Side-chain swaps in a nanobody against bis(5'-nucleosyl)-tetraphosphatase

The target is bis(5'-nucleosyl)-tetraphosphatase [asymmetrical] from Amygdalobacter.

Target sequence: MAREKSCGAIAFTCLNGVRYYVIVQQIDGHHGFPKGHVEGDESEIMTAMREIKEETGLEPKIMHGFRYEDSYLLPNKADTLKQVIYFLAEYSNQILVPQASEIKQIELLPYDEAYQRLEYYSLKRALHLAEHFLQTSK

Starting nanobody, numbered sequentially rather than by an antibody scheme: QVQLVETGGGLVQPGGSLKLSCAASGSINSDSTMGWYRQAPGKQRELVATMFPNGRTYSEDSVKGRFTISRDNAKNTVYLQMNSLKPEDTAVYYCNARFDPDGEYAYWGQGTQVTVSS

All structures and effects described here come from computation, and none has been measured in an experiment.

With the starting nanobody as the template, what do T33I in CDR1 and Y107S in CDR3 do together?

Prediction: This variant is expected to be a much weaker binder. In the template, T33 hydrogen bonds to target Y120, while Y107 lies against target P75 and N76 and hydrogen bonds to their backbone. Isoleucine has no hydroxyl and serine lacks the ring and reach of tyrosine, so either swap could be costly. The variant cannot be placed reliably on the target, leaving its contacts unknown.

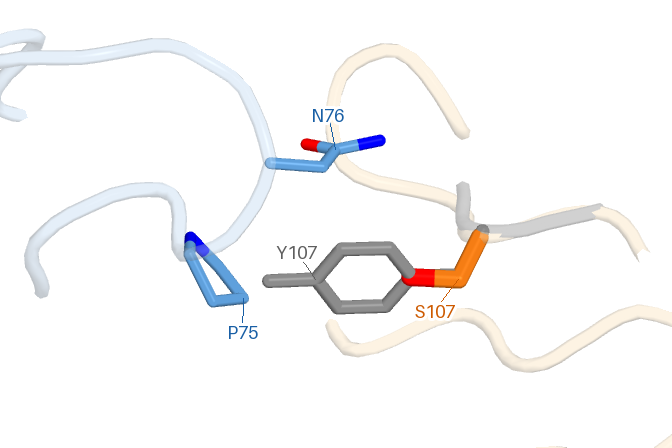
Y107S overlaid on the template's pose near target P75 and N76, with the old side chain gray, the new one orange and target residues blue. Only one of the repeated predictions is pictured each time, with dashes for its possible hydrogen bonds; the text goes by what most predictions agree on, which may be fewer bonds.

How does the nanobody respond to A106N in CDR3?

Prediction: The swap is predicted to strengthen binding. Alanine only grazes target N76, whereas the asparagine variant makes a backbone hydrogen bond to it. Binder P101 also gains contact with target L123, although binder Y107 loses its bond to the target N76 backbone. Since alanine has the same backbone groups, the benefit may come from how the loop sits. A106N joins the template.

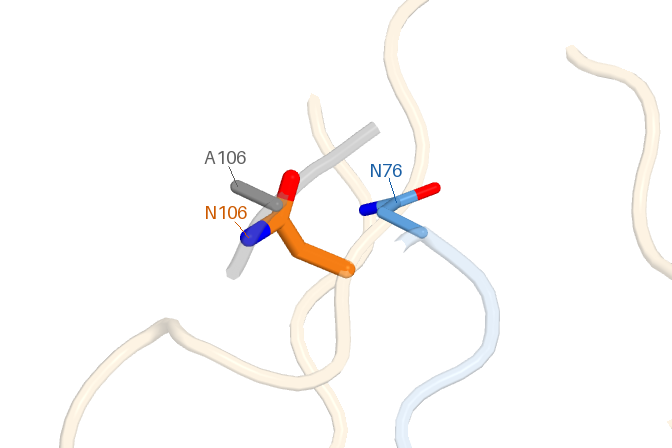
A106N beside target N76.

What follows from D102H, also in CDR3?

Prediction: Predicted binding is greatly reduced. The aspartate forms salt bridges with target K35 and K82, both on strands. Histidine is bulkier and mostly neutral, so it is probably a poor partner for these lysines, though no dependable model of the complex emerges to confirm this. The template keeps D102.

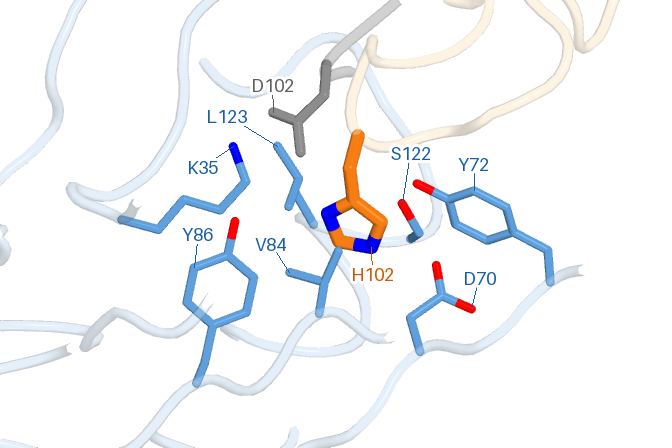
D102H overlaid on the template's pose among target K35, D70, Y72, V84 and Y86.

Suppose T33S in CDR1 is combined with D100S and G103E in CDR3. What happens?

Prediction: Predicted binding is much stronger. The serines preserve the old interactions: S33 hydrogen bonds to target Y120, and S100 both bonds to and rests against target Y72. E103 only brushes target Q26 and H30, where glycine had no lasting contact. Elsewhere, binder N54 meets target Y121, binder R56 bonds to the backbone of target R117, and binder E104 is no longer close to the like charge of target E4. These indirect changes may explain the gain, but no one swap can take the credit. All three enter the template.

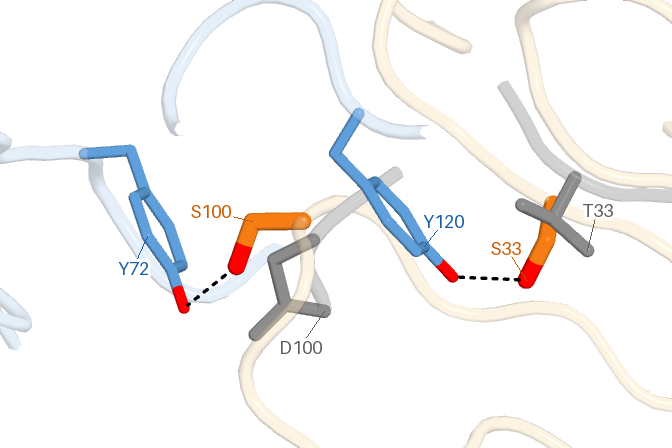
D100S and T33S with target Y72 and Y120.

What is the joint effect of S32T in CDR1, Y58N in CDR2 and S100D in CDR3?

Prediction: The combination is expected to hurt binding. Y58 lies against target D28 and G29 and hydrogen bonds to target K104; the shorter asparagine offers only a bond to the D28 backbone. Aspartate at binder position 100 trades contact with target Y72 for a salt bridge to target K35, and binder position 32 has no stable contact in either form. Losing the tyrosine's packing is a plausible cause, though this variant does not isolate it. The template stands.

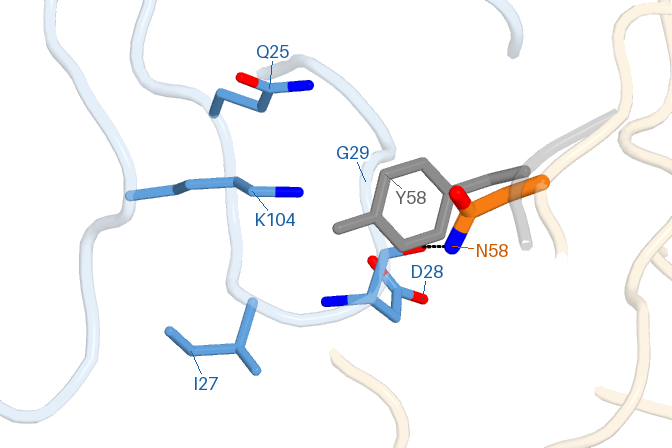
Y58N near target Q25, I27, D28, G29 and K104.

How does a variant carrying F52I in CDR2, with F99Y and E103G in CDR3, compare?

Prediction: Predicted binding is far weaker. In the template, F52 spans target G29, H30, E119 and Y120, F99 rests on target P75, and E103 makes only glancing contact. A branched isoleucine may be unable to cover the patch that the flat ring does. With three swaps and no trustworthy pose, that remains a guess, and none of them is kept.

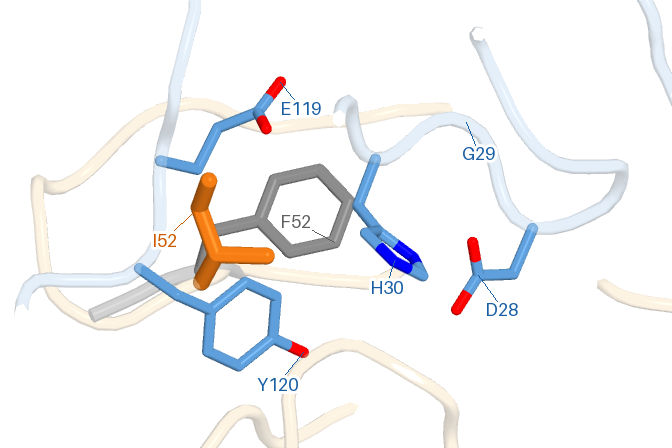
F52I overlaid on the template's pose beside target D28, G29, H30, E119 and Y120.

What does Y58T in CDR2 do by itself?

Prediction: It is predicted to weaken binding. Threonine retains none of the tyrosine's contacts with target D28, G29 and K104. The binder's framework residue L47 also loses target D28, and binder N54 loses target Y121. Together with the asparagine variant, this suggests that a small polar group is insufficient: the ring supplies packing and carries the hydroxyl out to the lysine. Y58 stays.

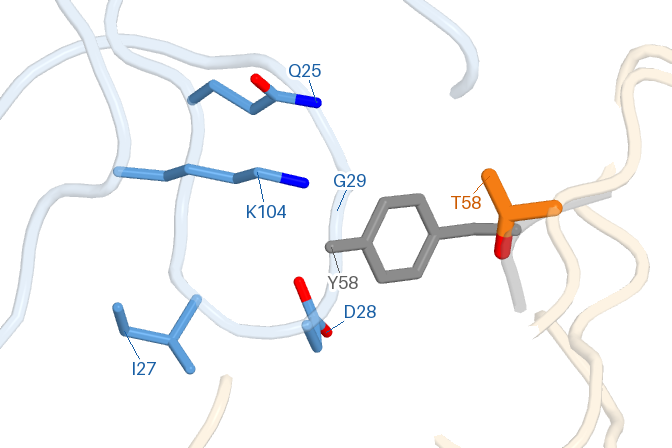
Y58T with target Q25, I27, D28, G29 and K104.

Does Y105W in CDR3 alter the outlook?

Prediction: Predicted binding is essentially unchanged. Tyrosine hydrogen bonds to target E4 and sits against target E4, L74 and K82. Tryptophan gives up that bond and lies against target Y72, L74 and P75. One set of contacts seems to be worth about as much as the other, and the swap is not adopted.

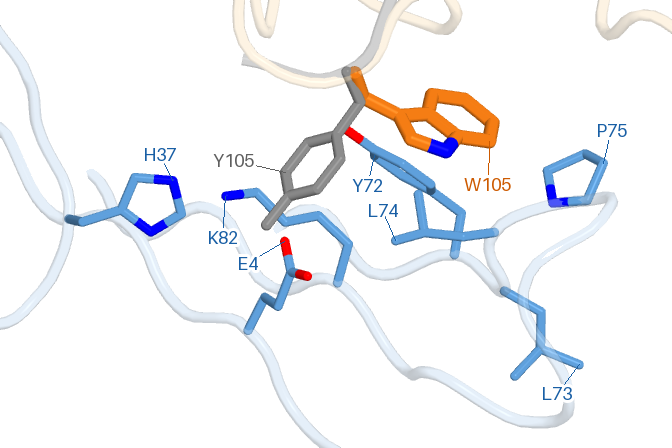
Y105W among target E4, Y72, L74, P75 and K82.

What comes of pairing D31V in CDR1 with P101F in CDR3?

Prediction: A much weaker binder is expected. D31 nestles against target Y120 and Y121 and hydrogen bonds to the backbone of target Y121 and S122, as well as to the S122 side chain. These residues begin a helix, a setting that generally suits aspartate, and valine keeps none of the contacts. At binder position 101, contact with target Y120 and L123 gives way to contact with target V84. Binder P53, E104 and Y105 lose interactions too. Both swaps loosen the modelled hold around target Y120, so either could be responsible, and both are dropped.

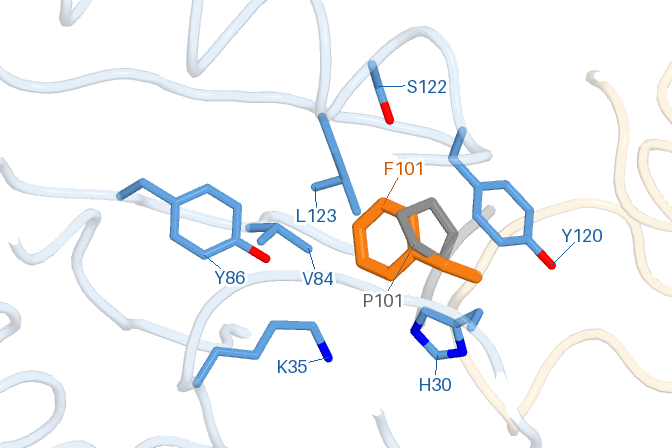
P101F near target H30, K35, V84, Y120 and L123.

What if the CDR3 swap is Y105N?

Prediction: Predicted binding stays about the same. Of the tyrosine's contacts with target E4, L74 and K82, asparagine keeps only L74, while binder P101 gains a backbone hydrogen bond to target K35. An aromatic ring appears dispensable at binder position 105. The template is left as it is.

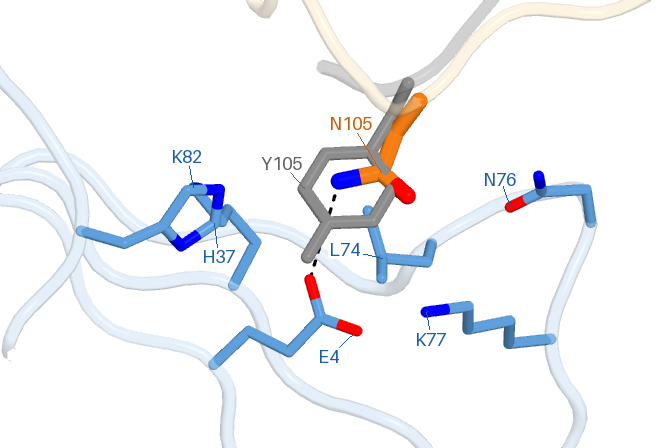
Y105N with target E4, H37, L74, N76, K77 and K82.

And if F99P and Y105N are made together in CDR3?

Prediction: Predicted binding is improved. Proline gives up the phenylalanine's contact with target P75, and N105 settles against target Y72 instead of the tyrosine's partners. Binder D102 now also touches target Y72, binder E103 forms a salt bridge with target K35, and binder R56 bonds to the target G29 backbone, while binder V2 and N54 lose some contacts. Because Y105N alone is neutral, F99P seems to make the difference, possibly in concert with it. Proline restricts the backbone and may favor a loop shape that places its neighbors better. Both swaps pass into the template.

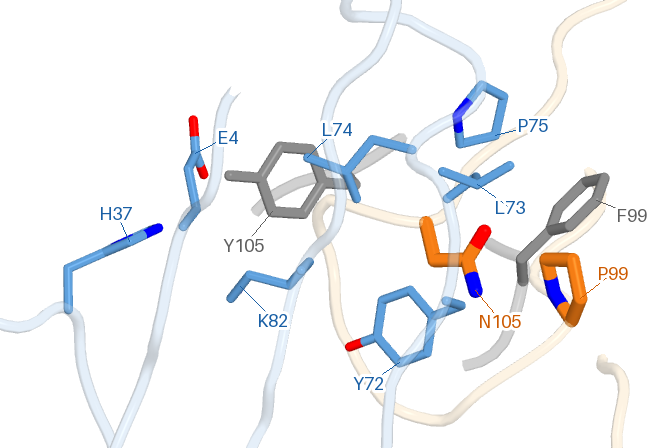
Y105N and F99P near target E4, Y72, L74, P75 and K82.

What is the effect of Y107F, which removes a hydroxyl from CDR3?

Prediction: The swap is expected to hurt binding. The ring still rests on target P75 and adds target N76, so its own contacts do not explain the result. Farther away, binder D102 loses its salt bridge to target K35 and its contact with target Y72, binder R56 loses its bond to target G29, and binder E103 approaches the like charge of target D28. These changes may outweigh new packing by binder P99 and E104. The template retains Y107.

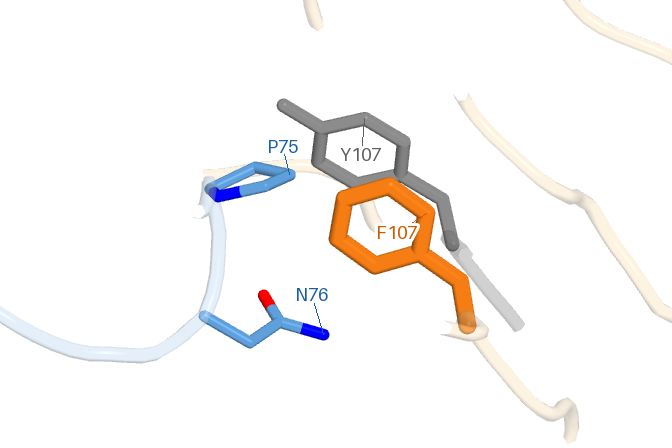
Y107F beside target P75 and N76.

How do Y58R in CDR2 and S100G and P101N in CDR3 fare as a set?

Prediction: Predicted binding is reduced. Arginine keeps the tyrosine's contact with target G29 but not with target D28 or K104. Glycine loses the serine's contact with target Y72 and merely skims target Y120. N101 preserves the proline's packing against target Y120 and L123 and adds hydrogen bonds with target Q26, H31 and K35. However, the nanobody shifts, and despite some new framework contacts, binder D31 loses a bond to target S122 and binder F52 and R56 lose target G29. The additions apparently do not repay the losses, and the template is unaltered.

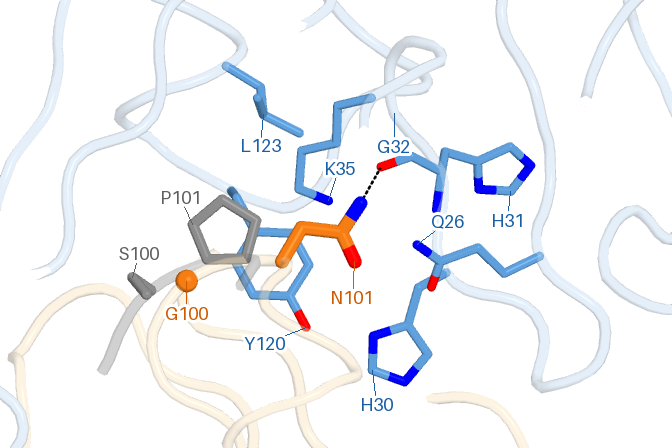
P101N and S100G among target Q26, H31, K35, Y120 and L123.

What results from P53K in CDR2 along with R98L and N105R in CDR3?

Prediction: These swaps are predicted to weaken binding greatly. In the template, P53 fits against target Y120 and Y121, R98 forms a salt bridge with target D28, and N105 touches target Y72. Leucine cannot make that bridge, and the other swaps put long, charged chains in place of compact ones. No convincing bound arrangement is found, so the cause stays open. The variant is set aside.

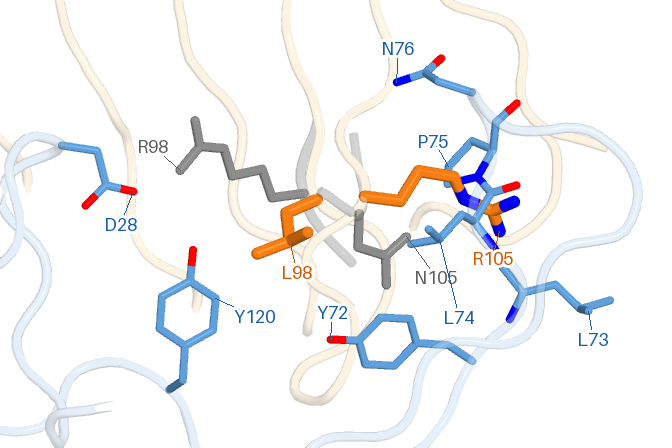
R98L and N105R overlaid on the template's pose near target D28, Y72, L74, P75 and Y120.

Where do P101Y and D102R in CDR3 leave the design?

Prediction: Predicted binding is weaker. Y101 keeps the proline's contacts with target Y120 and L123, adds target K35 and Y86, and hydrogen bonds to target D70. R102 forms a salt bridge with target D70 in place of the aspartate's bridges to target K35 and K82. Binder E103 and E104 also lose their bridges to target K35 and K77, respectively. As with D102H, removing an acid from beside these lysines is a likely cost, though the tyrosine's share is unknown. Neither swap is kept.

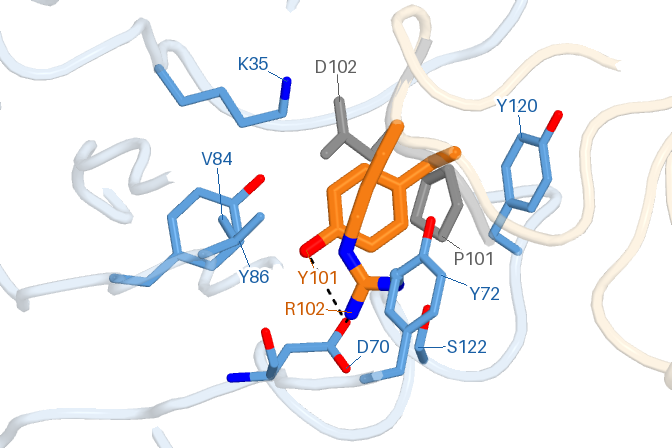
P101Y and D102R with target K35, D70, Y72, V84, Y86 and Y120.

The best design overall carries T33S, F99P, D100S, G103E, Y105N and A106N. It is expected to be a much stronger binder than the starting nanobody, and its interface is modelled with confidence.

Final sequence: QVQLVETGGGLVQPGGSLKLSCAASGSINSDSSMGWYRQAPGKQRELVATMFPNGRTYSEDSVKGRFTISRDNAKNTVYLQMNSLKPEDTAVYYCNARPSPDEENNYWGQGTQVTVSS

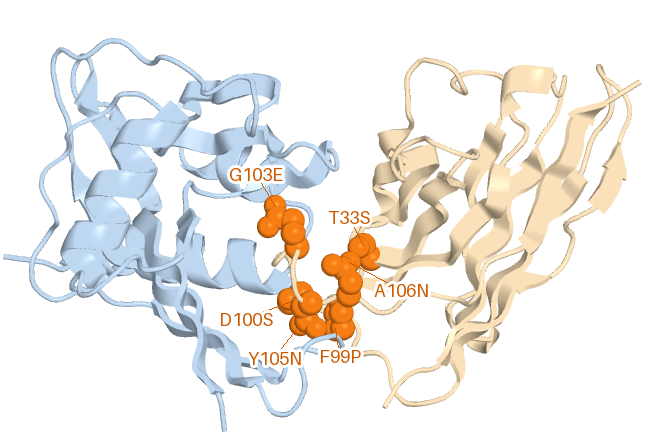
The final complex, with the target pale blue, the binder pale orange and the side chains that differ from the start as orange spheres.

For this target, the predictions favor a binder that holds the patch from target E119 to L123 with an aspartate at 31, a small hydroxyl side chain at 33, phenylalanine at 52, prolines at 53 and 101, and arginine at 56. Support for these comes from modelled contacts and combined swaps, so their individual weights are uncertain. At the target's D28 and G29 loop, the predictions favor tyrosine at binder position 58, which also reaches target K104, with binder R98 supplying the opposite charge to target D28.

In CDR3, they favor acids at 102 to 104 facing target K35, K77 and K82, with the clearest evidence for binder D102. Asparagine is preferred at binder position 106 and tyrosine at 107. Binder position 105 accepts tyrosine, tryptophan or asparagine, the last pairing well with proline at 99. The changes to avoid are replacing the acid at 102, shortening the side chain at 58, removing the hydroxyl at 107, and adding contacts at the expense of those around target Y120 and the lysines.